# Mutations in a minibinder against Pseudomonas MobB

A lone phenylalanine sits among the leucines, alanines and glutamines of a mostly helical site on the target, the Pseudomonas mobilization protein MobB. All structures and outcomes here are computed rather than measured, with each effect judged by comparing predicted interfaces.

Target sequence: MRIEIRCTEEDAALIREKALAAEISVSDLMRRAALNRKIKTPTDKKLMAALLQLGGLQKHLFNQMQDSMTTDLSKQFSDVLVAIRNAVNAIDLSQTRIK

Starting binder, 84 residues: SEEEELAADLEKIAALFRELMSTPVGKSPKSQKEFLEIDKKINKIVINRIKKSKTEKNRERLADEVLAMYNSPEMREYKRENLQ

Folding the sequences together gives this model.
């Protein structure tokens, strides 16, 4: 099965240059680039927004509690924010295996 | 099924969200700790469900439900009364 794309002469020249430098065919370059790159979907953007709402509430509470924050509460807050940030990064940067 | 597991998680999140909004955060260190514990449970369920969700439909439902809860008029009123 063949997939065709339309591109400018300038883009085609750059693609050929990259394929030549990598010593692979243009088809191989394009296949590798497309299959290994995650394209964020509208749903990925919604999931990131939901996680950012969770993190924003946590950050707001942290600011409100700073004067009474114990070491234990500070660590719990930090762990949650780190977990949220890691989840956002997994969506954004991902080699997320979509099954 | 994944859809049944998602529905169960959303019910847990909804129950925890109601408990969260019943927690007066105020200036009491005790109520702030209670709030954080409930919020942490919600966050853990959401993050774990994102990792387990395999279909676009289930991922979108999770996002929509969580955003609806956190952007609800009830949450806006809670924030006005308890957070600054």

Each mutant is made from, and compared with, the reference: the best design so far, initially the starting binder. Mutations are always in the binder.

1. Problem: What does Gly26→Ser + Tyr70→Leu do? Solution: The modelled interface improves, and both mutations enter the reference. On binder helix 3, Leu70 keeps the tyrosine's packing against target Gln53 and Leu54 but gives up Leu57, which binder Lys79 now meets. Loop position 26 has no lasting target contact before or after. Leucine may fit more comfortably, but neither mutation is tested alone.

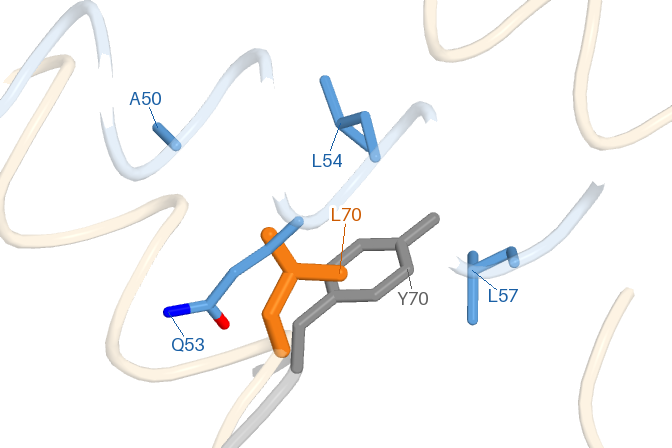
Tyr70→Leu, with the old side chain gray, the new one orange, and target Ala50, Gln53, Leu54 and Leu57 blue. Throughout, dashed lines are the polar contacts of just the one model drawn; only those that persist from model to model count as bonds in the text.

2. Problem: How does Phe17→Tyr fare? Solution: The modelled interface deteriorates. Either ring, projecting from binder helix 1, only grazes target Leu54, and binder Asn82 gains a backbone hydrogen bond to target Gln64. These contacts do not explain the decline.

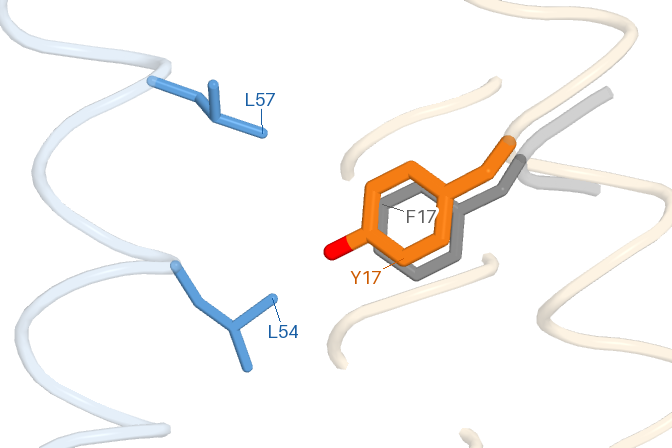
Phe17→Tyr beside target Leu54 and Leu57.

3. Problem: What follows from Lys33→Tyr? Solution: The modelled interface is about the same. This helix 2 position trades a salt bridge with target Asp72 for packing against Leu73 and hydrogen bonds to Thr70 and the Leu73 backbone. Binder Phe35 and Leu70 lose some packing, so gains and losses may cancel.

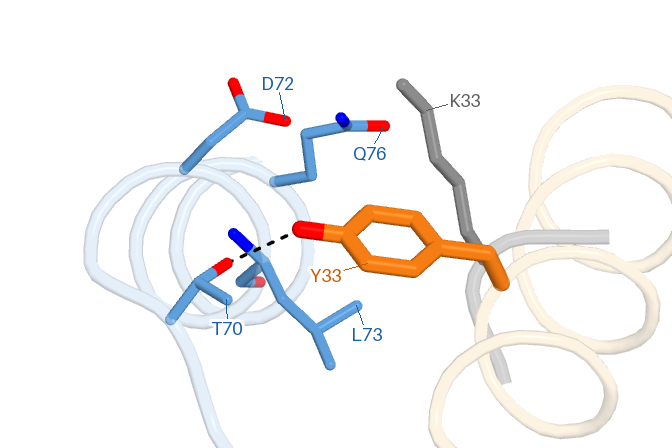
Lys33→Tyr with target Thr70, Asp72, Leu73 and Gln76.

4. Problem: What is the effect of Lys40→Val + Glu60→Gln? Solution: The modelled interface holds roughly level. On helix 2, valine rests against target Val80 as lysine does. On helix 3, glutamine gives up the salt bridge to target Lys46 and merely brushes it and Thr43, suggesting that this charge pair is dispensable.

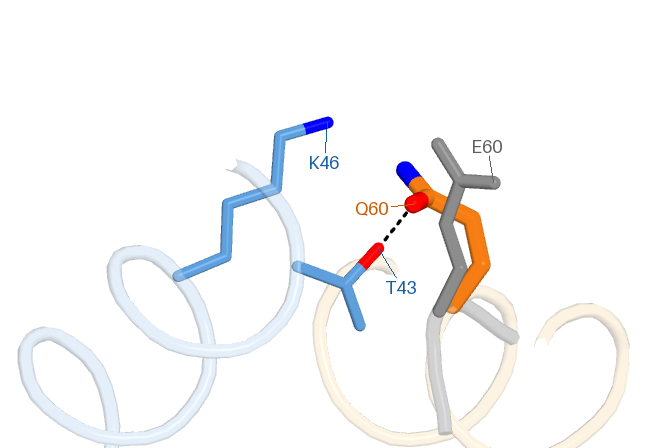
Glu60→Gln near target Thr43 and Lys46.

5. Problem: What happens with Asn43→Asp + Ala63→Leu? Solution: The modelled interface deteriorates sharply, and the binder cannot be placed reliably. In the reference, Asn43 on helix 2 meets target Ile84, while Ala63 on helix 3 nestles against target Lys46 and Leu47. A charge beside a nonpolar residue, extra bulk in a close fit, or both could be responsible.

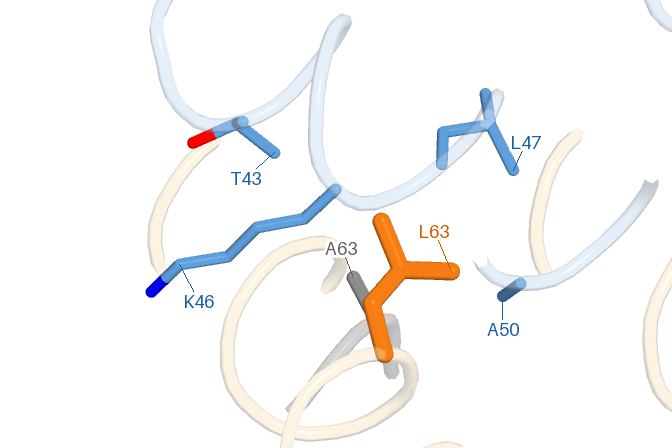
Ala63→Leu with target Thr43, Lys46, Leu47 and Ala50.

6. Problem: How does Ile47→Tyr compare with the reference? Solution: There is a large deterioration in the modelled interface. The isoleucine on helix 2 lies against target Ala83 and Ala87, whereas tyrosine reaches along to Asn86, Ala87 and Ala90. Binder Glu56 loses its hydrogen bond to target Thr41, and binder Arg59 its salt bridge to target Asp44, perhaps because the ring shifts the binder.

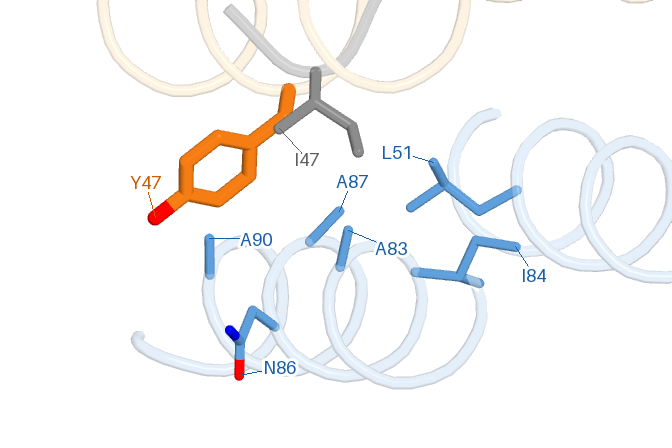
Ile47→Tyr among target Ala83, Asn86, Ala87 and Ala90.

7. Problem: What does Leu70→Trp bring? Solution: The modelled interface deteriorates severely. Leucine's packing against target Gln53 and Leu54 gives way to a complex with no dependable arrangement. Since the starting tyrosine is accommodated here, the likely trouble is tryptophan's broader double ring rather than aromatic character itself.

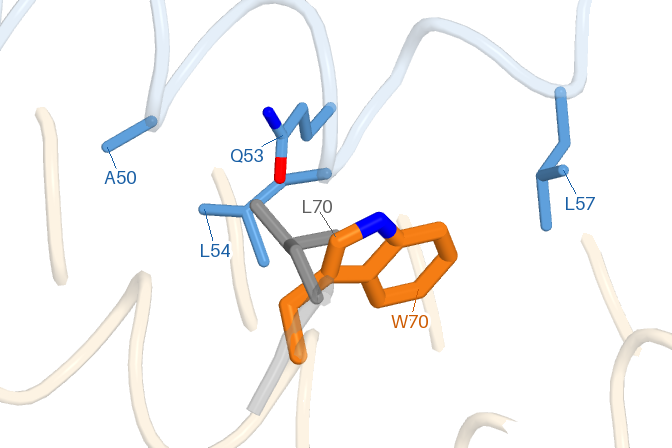
Leu70→Trp beside target Ala50, Gln53, Leu54 and Leu57.

8. Problem: What comes of Leu36→Glu? Solution: This mutant's modelled interface deteriorates. The leucine on helix 2 only skims target Gln58, Leu73 and Gln76; glutamate hydrogen-bonds to the first and presses against the others, while binder Phe35 loses target Leu57. The cost of partly burying a charge may outweigh the added contacts.

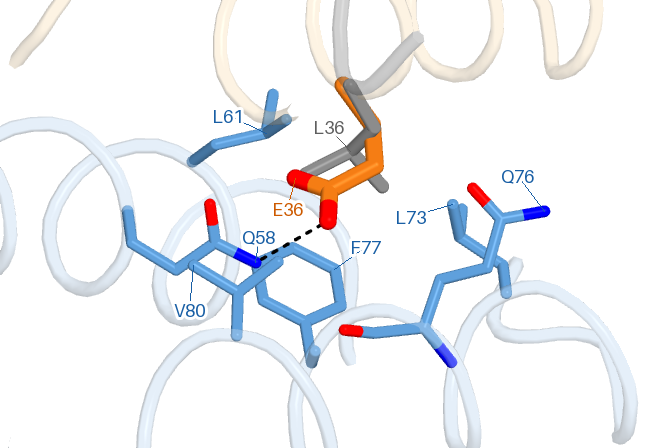
Leu36→Glu with target Gln58, Leu73, Gln76 and Phe77.

9. Problem: How does Leu36→Ile + Ala63→Arg turn out? Solution: The modelled interface deteriorates greatly. No trustworthy placement remains to compare with Leu36's light contacts or Ala63's fit against target Lys46 and Leu47. A long, positive arginine could crowd that spot and repel the lysine, although isoleucine may share the blame.

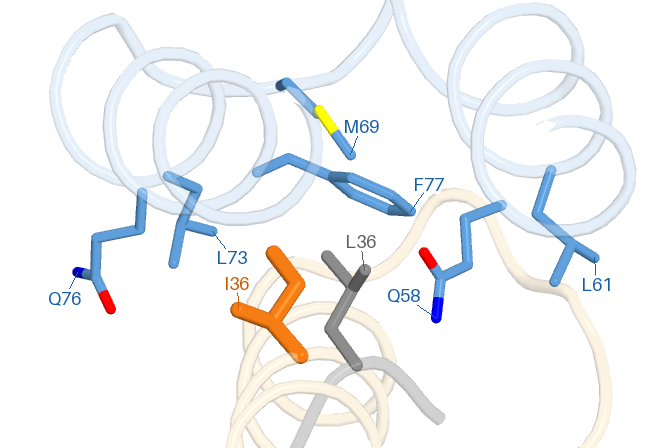
Leu36→Ile near target Gln58, Leu73, Gln76 and Phe77.

10. Problem: What results from Ala63→Trp + Leu70→His? Solution: The modelled interface deteriorates steeply, leaving the binder's position uncertain. In the reference, Ala63 meets target Lys46 and Leu47, and Leu70 meets target Gln53 and Leu54. Bulk at the first position or polarity at the second could unseat helix 3, but the effects cannot be separated.

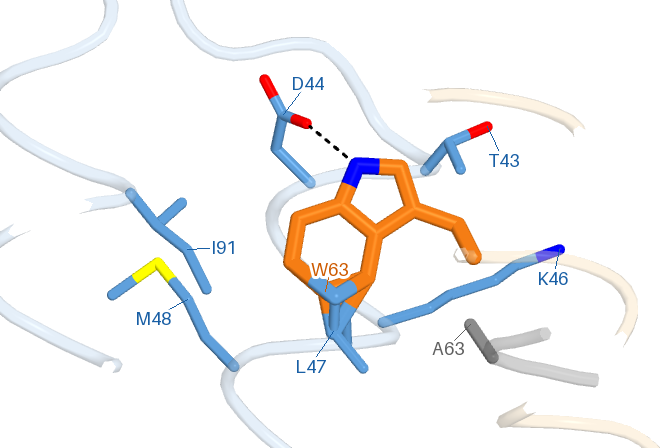
Ala63→Trp with target Thr43, Asp44, Lys46 and Leu47.

11. Problem: What is the effect of Asp39→Phe? Solution: The modelled interface improves greatly, and this mutant becomes the reference. The aspartate on helix 2 touches and hydrogen-bonds to target Gln58. Phenylalanine forfeits that bond but keeps the packing and extends it to target Leu61 and Phe77. Nearby contacts rearrange, with binder Phe35 leaving target Leu57 and gaining Met65. A nonpolar ring probably suits this greasy patch much better than a charge does.

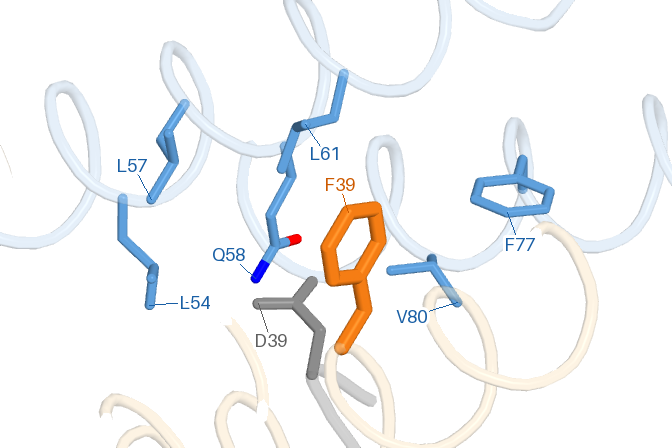
Asp39→Phe among target Leu54, Gln58, Leu61 and Phe77.

12. Problem: How does Asn43→His + Ile50→Ser fare? Solution: The modelled interface deteriorates with this helix 2 pair. Histidine keeps asparagine's contacts with target Gln58 and Ile84 and adds Leu54 and Val80. Serine retains target Leu47 but loses Leu51 and Ile98, and binder Phe39 parts from target Phe77. Lost nonpolar packing is a plausible cause, though neither mutation is isolated.

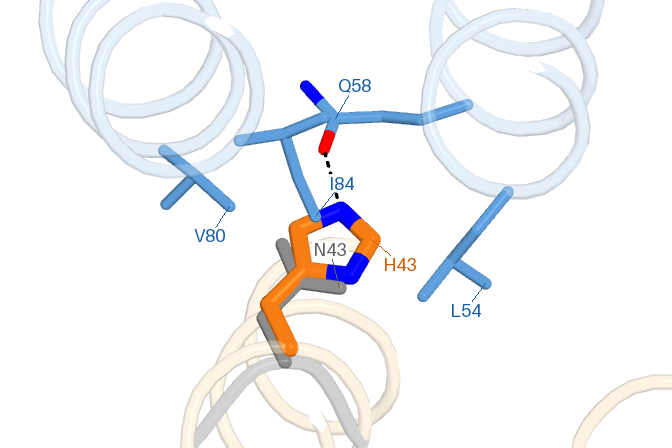
Asn43→His beside target Leu54, Gln58, Val80 and Ile84.

13. Problem: What does Val25→Leu do? Solution: It leaves the modelled interface about as good as before. From a binder loop, leucine settles against target Leu61, Gln64 and Met65, which valine scarcely reaches. Binder Phe35 loses target Phe77, possibly offsetting the gain.

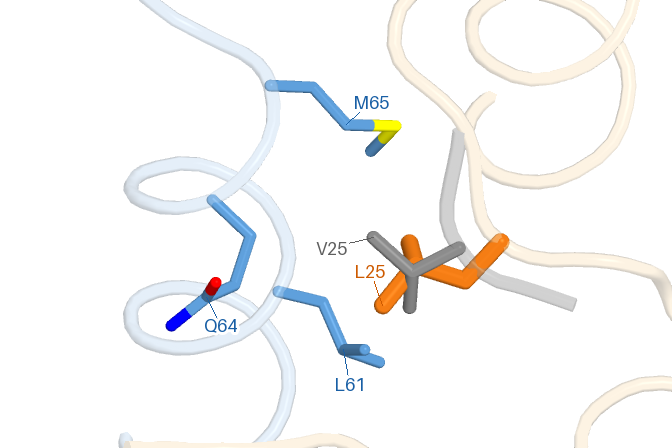
Val25→Leu with target Leu61, Gln64 and Met65.

14. Problem: What follows from Phe35→Ile? Solution: On balance, the modelled interface holds steady. The ring on helix 2 spans target Leu61, Met65 and Phe77, while isoleucine keeps only Met65. Among other shifts, binder Val25 picks up target Leu61 and binder Phe39 adds target Leu57, so neighbours may compensate.

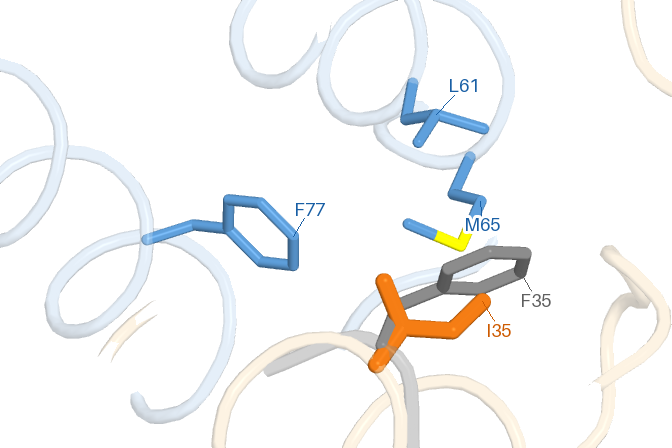
Phe35→Ile near target Leu61, Met65 and Phe77.

15. Problem: How does Arg59→Ile compare? Solution: The modelled interface neither improves nor deteriorates appreciably. The arginine on helix 3 forms a salt bridge with target Asp44 and leans on Leu47, but lies near the target's positive Lys38. Isoleucine simply contacts target Thr43 and Leu47. Removing an attraction and a repulsion together may be an even trade.

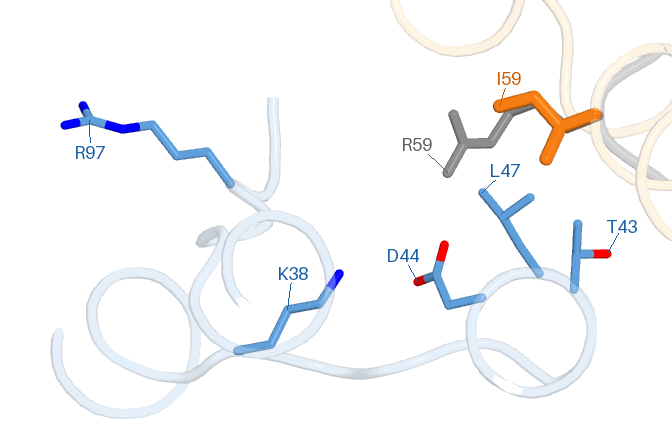
Arg59→Ile with target Lys38, Thr43, Asp44 and Leu47.

16. Problem: What happens with Ile47→Pro + Arg59→Trp? Solution: The modelled interface deteriorates, and the binder docks differently. Position 47 loses target Ala87 and finds no stable partner. Position 59 leaves target Asp44 and Leu47 for Phe62, Met69, Ser74 and Phe77. Proline may distort helix 2, or tryptophan may favor another nonpolar surface.

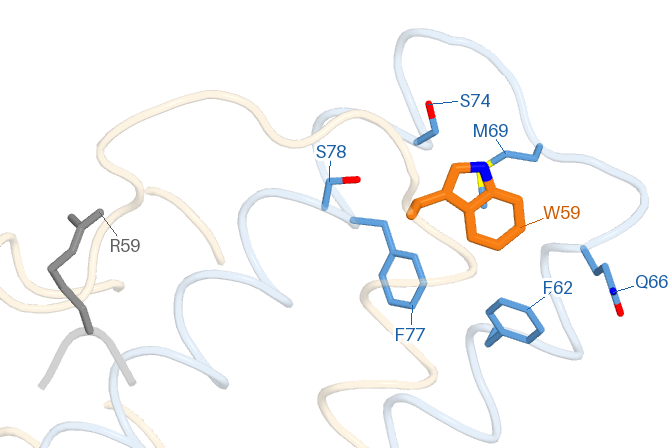
Arg59→Trp, with the old binder laid onto the new pose, beside target Phe62, Met69, Ser74 and Phe77.

17. Problem: What comes of Leu36→Met + Lys40→Leu? Solution: The modelled interface deteriorates by a wide margin. On helix 2, position 36 moves from target Gln76 and Phe77 to Met65, Met69 and Leu73, while Leu40 takes over the vacated residues and keeps target Val80. Binder Phe17, Lys27 and Gln32 lose contacts, but binder Phe39 and Asn43 gain some. This reshuffling does not clearly account for so large a decline.

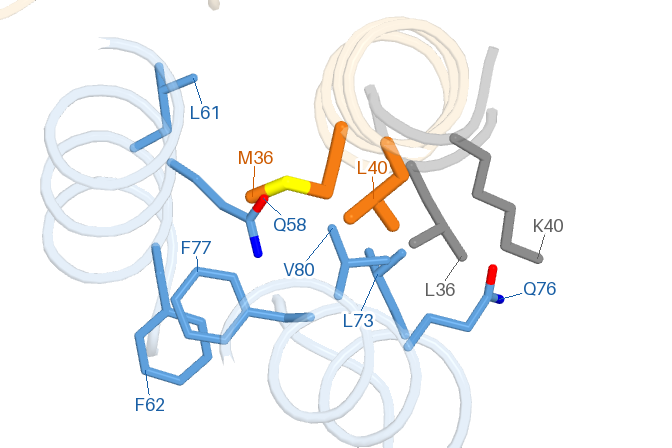
Leu36→Met + Lys40→Leu with target Leu73, Gln76, Phe77 and Val80.

The best design overall is mutant 11, carrying Gly26→Ser + Asp39→Phe + Tyr70→Leu. Its interface is confidently predicted and greatly improved over the start.

Final sequence: SEEEELAADLEKIAALFRELMSTPVSKSPKSQKEFLEIFKKINKIVINRIKKSKTEKNRERLADEVLAMLNSPEMREYKRENLQ

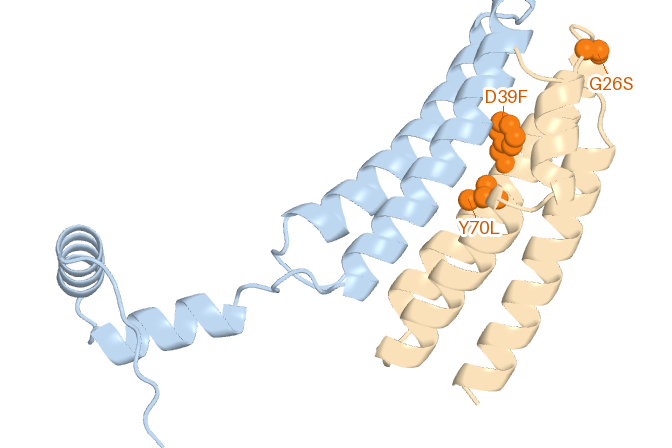
The final complex, with the target pale blue, the binder pale orange and the side chains that differ from the start as orange spheres.

The predictions favor a binder that lays helices 2 and 3 along MobB's nonpolar surface. The clearest preference is for phenylalanine over aspartate at binder position 39, facing target Gln58, Leu61 and Phe77. The favored design also has medium-sized aliphatic side chains at Leu36, Ile47, Ile50 and Leu70, a neutral Asn43 and a small Ala63, although the evidence for positions 43, 50 and 63 comes only from paired mutations. Binder positions 25, 33, 35, 59 and 60 are more forgiving, and the salt bridges tested appear individually replaceable.

The predictions disfavor glutamate at binder position 36, tyrosine at 17 or 47, tryptophan at 70, and the pairs Met36 with Leu40 and Pro47 with Trp59. Every mutant that enlarges Ala63 also fares much worse. Extra contacts alone are a poor guide: the modelled interface seems to gain when a side chain matches both the space and the polarity of the target surface it faces.